# Tracing mutations in a helical minibinder against MurD ligase

This site posed a problem of mixed chemistry: acidic side chains and exposed backbone groups lay beside hydrophobic ones, spread over strands, a helix and loops. A binder had to cover the nonpolar surface without leaving the polar groups stripped of water and unpaired. The target was UDP-N-acetylmuramoylalanine--D-glutamate ligase (MurD), and the sequence used may represent only one domain.

Target sequence: MRPIIEFCVSNLGHGTEALKNKLEQNPGYDVIEYTCLGNCNQCRFEPFAMVNGEVVAADSPEELEAAIDSKIKELEAWDNLEID

The starting design was a minibinder of 63 residues that met the target with two helices.

Starting sequence: RRRRIKRMARRAKRLIDEIFDRIMRILDEFESEETAAIKRRARILKSQTRRAVMKAFLLLLLQ

Modelled complex:
Amino acid sequence: MRPIIEFCVSNLGHGTEALKNKLEQNPGYDVIEYTCLGNCNQCRFEPFAMVNGEVVAADSPEELEAAIDSKIKELEAWDNLEID
Amino acid sequence: RRRRIKRMARRAKRLIDEIFDRIMRILDEFESEETAAIKRRARILKSQTRRAVMKAFLLLLLQ
């Protein structure tokens, strides 16, 4: 199953635009951008994304990329789990 | 007892997959931006549901 990675347009100003563009080039990912209306910008002051509905945040876009990769590997492990 | 728990886990996983496959087929009848968003949410829900159910069965096996 393709992981779904969601970015907020307002958060791209925290340096996540390059990361979003990089991840969009991977055909194994489903990358979605949302426009936030209202106060979302005031509540989110760090780079973040959502991976299969879970918030992943970090202090920098580089740390965010690593956190997203780790979350994807965790979710793949659960998807591949077989109980014999 | 462990064999029964393992069998239940496999059956539950299979049922979850079948239910979501049927939901996706219903949504495939109408291609639109709204339907694409609903399908993405359904894929997220499927992943979360499988993980929660499998965690529960793993906890039973550890007892």
């Amino acid at each position: 199953m393709r992981p779904i990675i969601e970015f907020c347009v307002s958060n791209l100003g925290h340096g996540t635009e390059a990361l979003k563009n990089k991840l969009e080039q991977n055909p194994g990912y489903d990358v979605i951008e949302y426009t936030c209306l209202g106060n979302c910008n005031q509540c989110r002051f760090e780079p973040f994304a959502m991976v299969n509905g879970e918030v992943v945040a970090a202090d920098s876009p580089e740390e965010l990329e690593a956190a997203i990769d780790s979350k994807i590997k965790e979710l793949e492990a659960w998807d591949n789990l077989e109980i014999d | 007892r462990r064999r029964r728990i393992k069998r239940m886990a496999r059956r539950a996983k299979r049922l979850i997959d079948e239910i979501f496959d049927r939901i996706m087929r219903i949504l495939d009848e109408f291609e639109s931006e709204e339907t694409a968003a609903i399908k993405r949410r359904a894929r997220i829900l499927k992943s979360q549901t499988r993980r929660a159910v499998m965690k529960a069965f793993l906890l039973l096996l550890l007892q």

All structures and outcomes came from computational assessment of the interface, not from experiment. Each trial was made from, and compared with, the best design so far, called the working design.

## 1. D17R

D17R, in the binder's first helix, left the modelled interface essentially unchanged. Neither aspartate nor arginine held a lasting contact with the target here. Binder Arg50 gained a salt bridge to target Asp79, but this brought no clear benefit, and the starting design was retained.

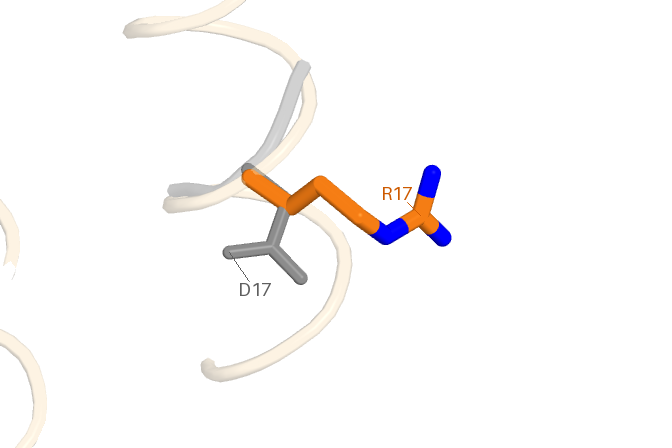
The D17R site, with no target residue near enough to draw, in the close-up colours of gray for the old side chain, orange for the new and blue for the target. Dashes in these pictures mark polar contacts in a single prediction; some don't hold up in repeat predictions, and the text doesn't count them.

## 2. I44W

With I44W, in the second helix, the modelled interface deteriorated. Binder Ile44 had rested against target Ile4, on a strand, and the loop residues Asn52 and Gly53. The tryptophan could not be placed reliably, so its contacts were unknown, though its ring was plausibly too bulky for this spot. Ile44 stayed.

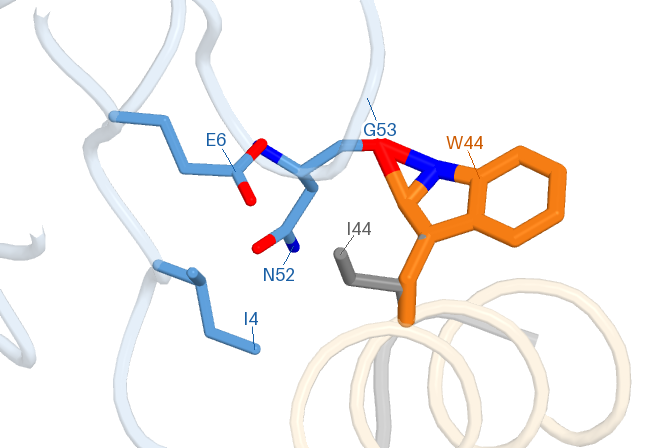
I44W beside target Ile4, Glu6, Asn52 and Gly53.

## 3. A12S and R51K

A12S in the first helix and R51K in the second together improved the modelled interface. Binder position 12 had no stable target contact before or after. Binder Arg51 had formed a salt bridge with target Glu54 and lain against Trp78. Lys51 kept these and also paired with target Glu74, although it came near the like charge of target Lys71.

Elsewhere, binder Lys13 gained a hydrogen bond to the backbone of target Asp79, binder Ser47 bonded to target Asn52, and binder Lys46 met target Met1, while binder Ile44 lost touch with target Gly53. Lysine's fit between the glutamates was a likely explanation, but neither mutation was tested alone. Both entered the working design.

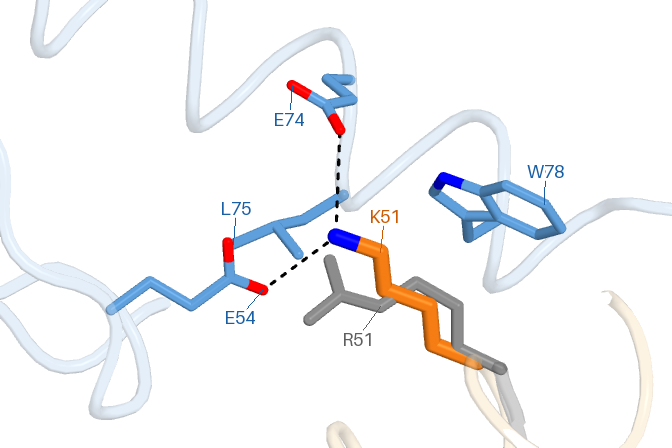
R51K with target Glu54, Glu74, Leu75 and Trp78.

## 4. K13I

The modelled interface deteriorated under K13I. From the first helix, binder Lys13 had donated hydrogen bonds to the backbone of target Asp79 and Leu81 and formed a salt bridge with Glu82. An isoleucine side chain can do neither, and it found no replacement contact. Packing of binder Ala9 on target Ile83 and of binder Arg50 on target Asp79 also disappeared. The mutation was dropped.

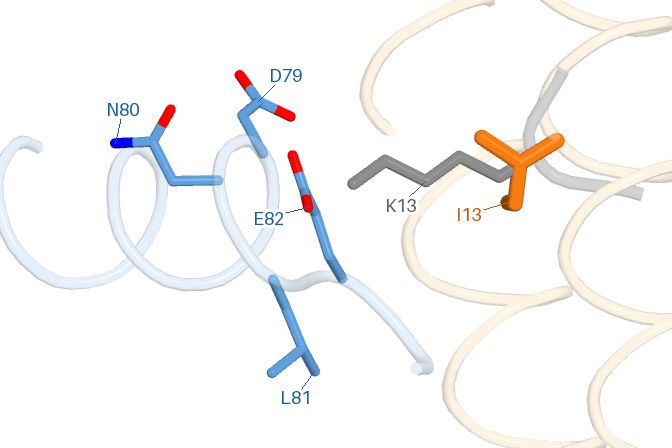
K13I facing target Asp79, Asn80, Leu81 and Glu82.

## 5. L62A

L62A, near the binder's C terminus, made no appreciable difference to the modelled interface. Neither side chain engaged the target consistently. Binder Lys46 lost its contact with target Met1 at no evident cost, and the working design kept Leu62.

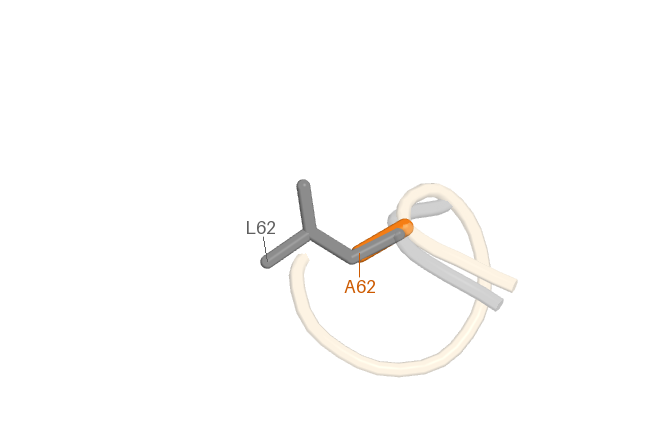
The L62A site, with no target residue within drawing distance.

## 6. K6L

K6L, early in the first helix, caused the modelled interface to deteriorate. Binder Lys6 had lain along target Ile83 and Asp84 and hydrogen-bonded to the Asp84 backbone. Leucine retained only the Ile83 contact, and binder Leu58 came away from that same target residue. Lysine probably suited the end of the target chain because it offered both a hydrocarbon stem and a polar tip. It was retained.

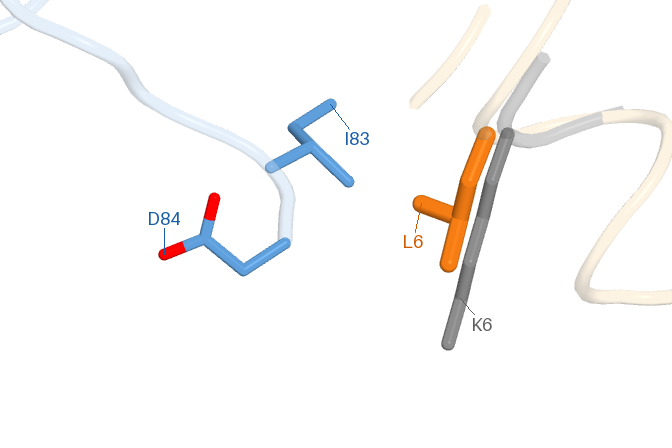
K6L next to target Ile83 and Asp84.

## 7. K13L

After K13L, the modelled interface deteriorated. Leucine replaced none of the lysine's bonds to target Asp79, Leu81 and Glu82. Losses spread to the second helix, where binder Ser47 no longer bonded to target Asn52, and binder Arg50 and Leu58 stopped packing against target Asp79 and Leu81, respectively. Since leucine fared like isoleucine, missing polar chemistry seemed a likelier cause than side-chain branching. Lys13 remained.

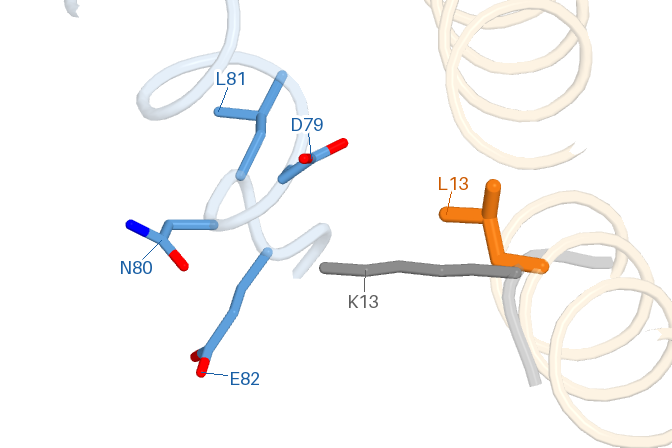
K13L with the target stretch from Asp79 to Glu82.

## 8. K13Q

K13Q also made the modelled interface deteriorate. Glutamine can donate hydrogen bonds, yet it took up none of the lysine's contacts, and the packing of binder Ala9 and Arg50 was lost as it had been with isoleucine. Polarity alone appeared insufficient, suggesting a need for lysine's charge, its reach or both. The working design was unchanged.

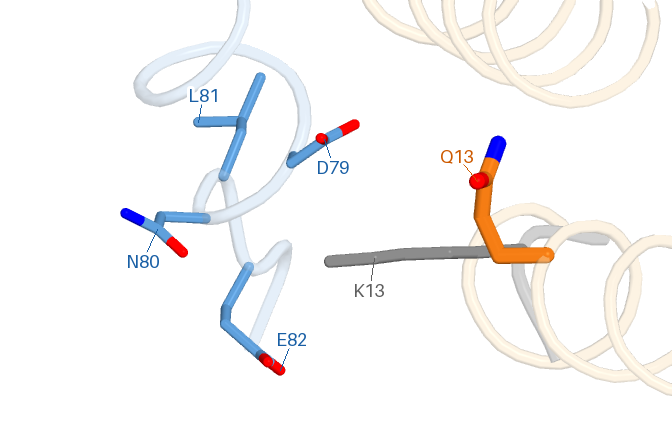
K13Q opposite target Asp79, Asn80, Leu81 and Glu82.

## 9. A9M and R41Q

Combining A9M in the first helix with R41Q in the second left the modelled interface about level. Binder Met9 touched target Ile83 as alanine had, while binder Gln41 only grazed target Glu6, with which arginine had formed a salt bridge.

Binder Arg10 gained packing against target Ile83 and binder Met54 lost it. Binder Lys6 also stopped packing against target Asp84, and binder Lys13 lost its salt bridge to target Glu82. The effects may have been small or may have cancelled. Neither mutation was kept.

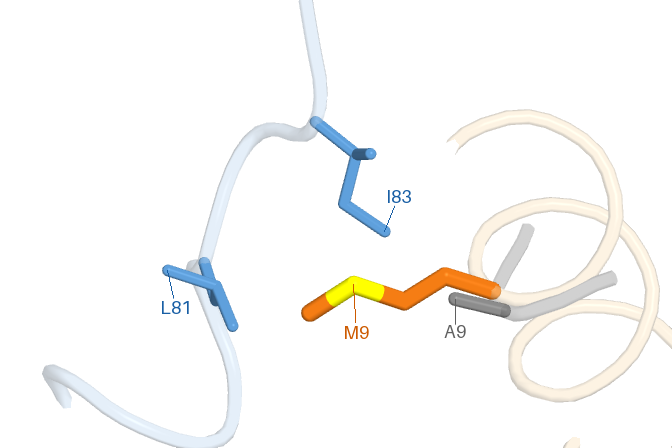
A9M near target Leu81 and Ile83.

## 10. R10K

The modelled interface held steady with R10K. Binder Arg10, in the first helix, had hydrogen-bonded to the backbone of target Ile83, whereas the shorter lysine made no persistent contact. That bond therefore seemed to contribute little. The mutation was not carried forward.

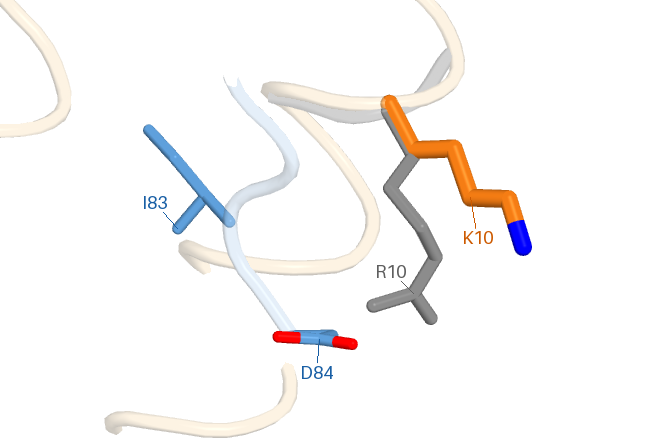
R10K alongside target Ile83 and Asp84.

## 11. K51D

With K51D, the modelled interface deteriorated sharply. Binder Lys51 had bridged target Glu54 and Glu74 while leaning on Trp78. No dependable arrangement emerged for the aspartate variant. A short, negative side chain would be expected to forfeit the salt bridges, repel the glutamates and offer little surface to the ring. Lys51 stayed.

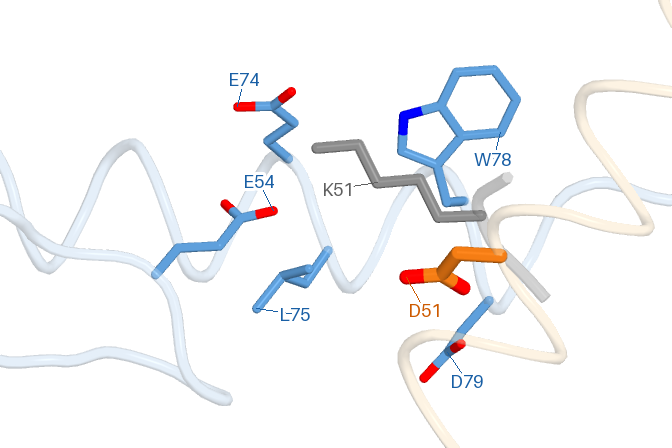
K51D among target Glu54, Glu74, Leu75, Trp78 and Asp79.

## 12. R50L

R50L, in the second helix, improved the modelled interface. Binder Arg50 had packed against target Asp79 and bonded to its backbone, and leucine preserved only the packing. Binder Leu61 gained contact with target Ile83, while binder Lys13 lost its bonds to target Leu81 and Glu82.

These contacts did not readily explain the gain. One possibility was that leucine covered the surface with less flexibility and less crowding of positive charge. Leu50 joined the working design.

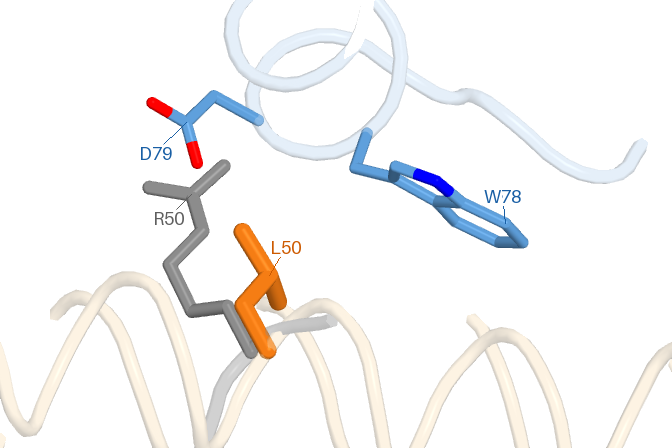
R50L against target Trp78 and Asp79.

## 13. L50I

L50I produced no clear change in the modelled interface. Binder Leu50 had rested on target Asp79, whereas isoleucine merely brushed target Trp78 and Asp79. The position appeared to tolerate either aliphatic shape, and leucine was kept.

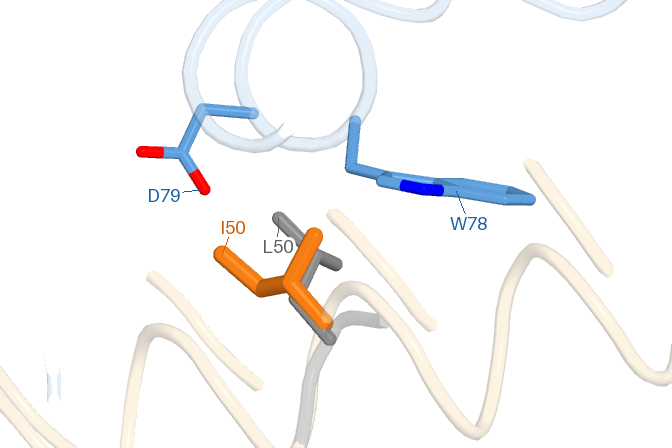
L50I beside target Trp78 and Asp79.

## 14. I38L

Under I38L, the modelled interface was much the same. This position in the binder's second helix had no regular target partner with either isomer, consistent with the neutral result. Ile38 remained.

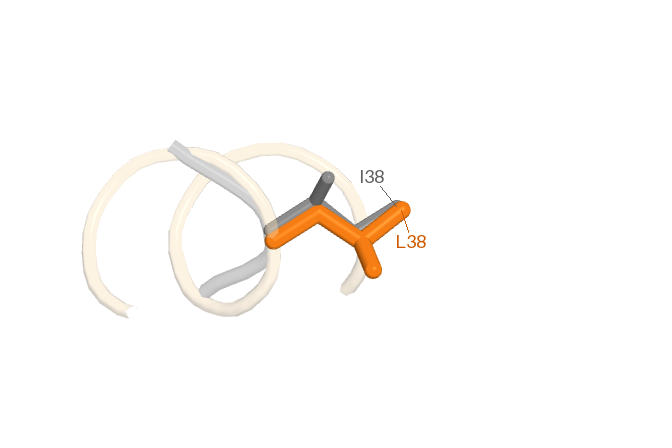
The I38L site, with no target residue close enough to show.

## 15. D17R

D17R, made on the current working design, improved the modelled interface. Binder Asp17 had no lasting contact, but Arg17 formed a salt bridge with target Asp79 and a hydrogen bond to its backbone. Binder Lys13 recovered its bonds to target Leu81 and Glu82, while binder Lys46 left target Met1.

The same mutation had been neutral in trial 1, where binder Arg50 took the salt bridge to Asp79. Replacing Arg50 may have freed that partner for Arg17, although A12S and R51K had also been added in between. Arg17 was carried forward.

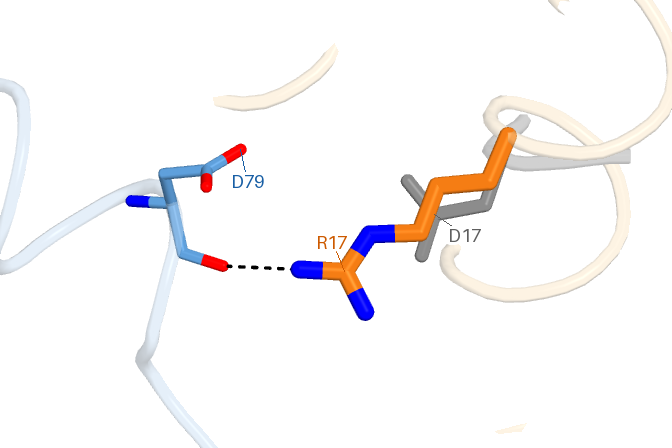
D17R with target Asp79.

## 16. R1S

The modelled interface improved with R1S, in the loop at the binder's N terminus. Neither residue made a sustained target contact, so the contacts offered no explanation. Serine might have eased repulsion in the arginine-rich start of the chain or helped cap the first helix. It became part of the working design.

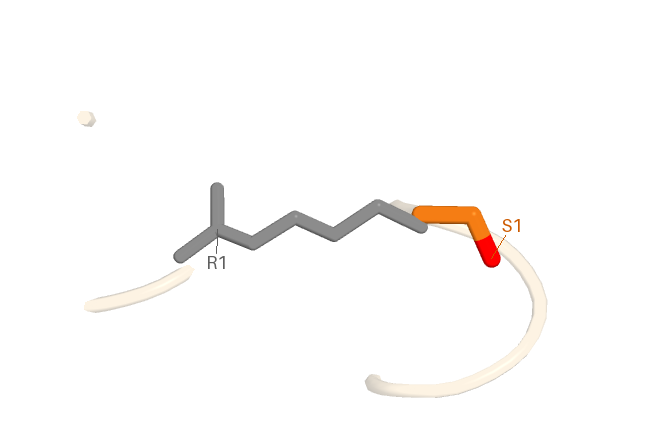
The R1S site, with no target residue near enough to appear.

## 17. R40M and R41K

R40M and R41K, neighbours in the second helix, jointly left the modelled interface about where it was. Binder Met40 preserved arginine's packing against target Ile4 and Ile32 and added Asp30, suggesting that a long side chain could serve here without a charge. Binder Arg41 had only skimmed target Tyr34, and Lys41 held no contact. Neither mutation was adopted.

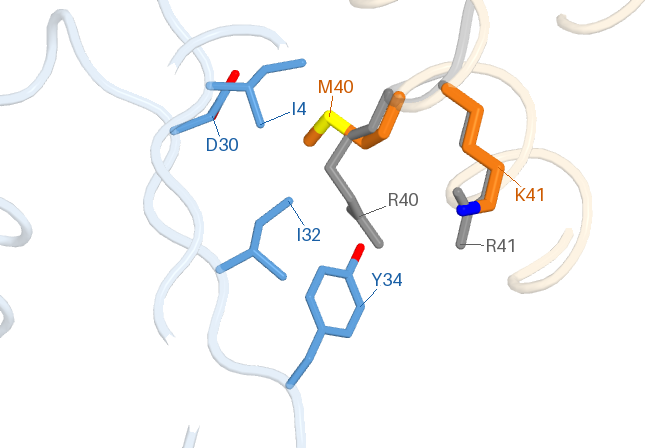
R40M and R41K with target Ile4, Asp30, Ile32 and Tyr34.

## 18. I19T

I19T, in the first helix, had no evident effect on the modelled interface. Neither isoleucine nor the smaller, more polar threonine settled against the target. The working design kept Ile19.

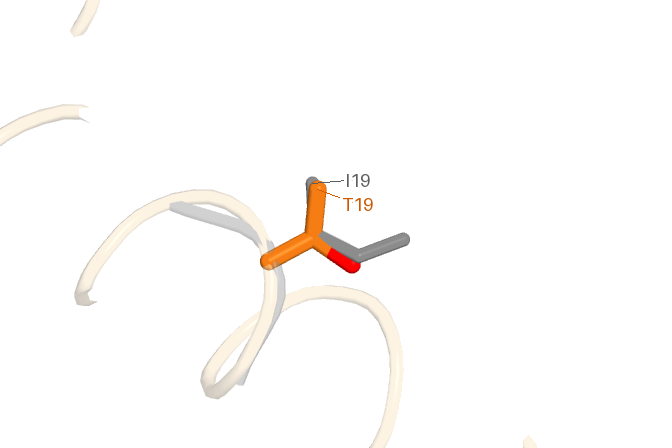
The I19T site, with no target residue in drawing range.

## 19. R10K

R10K, repeated on the updated working design, again left the modelled interface effectively unchanged. The hydrogen bond from binder Arg10 to the backbone of target Ile83 vanished without replacement, supporting the inference that it was dispensable. Arg10 stayed.

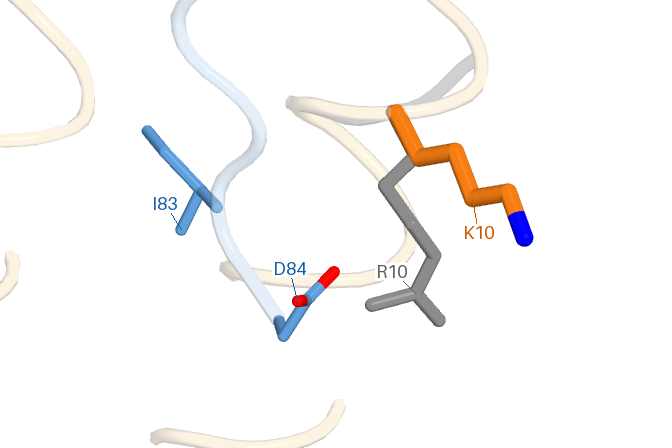
R10K near target Ile83 and Asp84.

## The final design and what the predictions favored

The best design was the one produced in trial 16, carrying R1S, A12S, D17R, R50L and R51K. Its modelled interface was greatly improved over the start and was predicted with confidence.

Final sequence: SRRRIKRMARRSKRLIREIFDRIMRILDEFESEETAAIKRRARILKSQTLKAVMKAFLLLLLQ

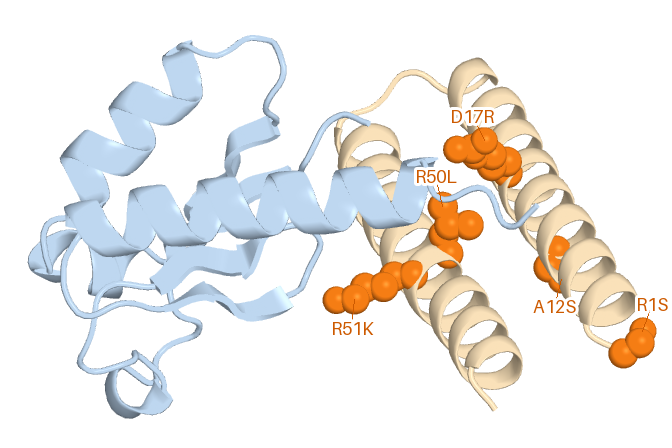
The final complex, with the target in pale blue, the binder in pale orange and the side chains that differ from the start as orange spheres.

The predictions favored long, positive side chains placed where they could reach the target's acids and exposed backbone. Binder Lys51 paired with target Glu54 and Glu74. Along the target's C-terminal stretch, binder Lys13 engaged Asp79, Leu81 and Glu82, and binder Lys6 met Ile83 and Asp84. Binder Arg17 helped once it could reach target Asp79, in a design with leucine at position 50, where isoleucine had served about equally well.

Nonpolar packing accompanied these bonds. Binder Ile44 and the long side chain at position 40 covered target Ile4, while binder Ala9, Met54, Lys55, Leu58 and Leu61 lay against the patch formed by target Trp78, Leu81 and Ile83. Binder Arg43 bonded to target Arg2 and Asp30, and binder Ser47 and Gln48 to target Asn52. Most of these binder positions were never mutated, so their importance was inferred from contacts alone. Binder positions 10, 19, 38, 40, 41 and 62 tolerated the changes tried, and serine was preferred to arginine at position 1.

The predictions disfavored tryptophan at binder position 44, leucine at 6, every uncharged replacement tried at 13 and, most strongly, an acidic side chain at 51.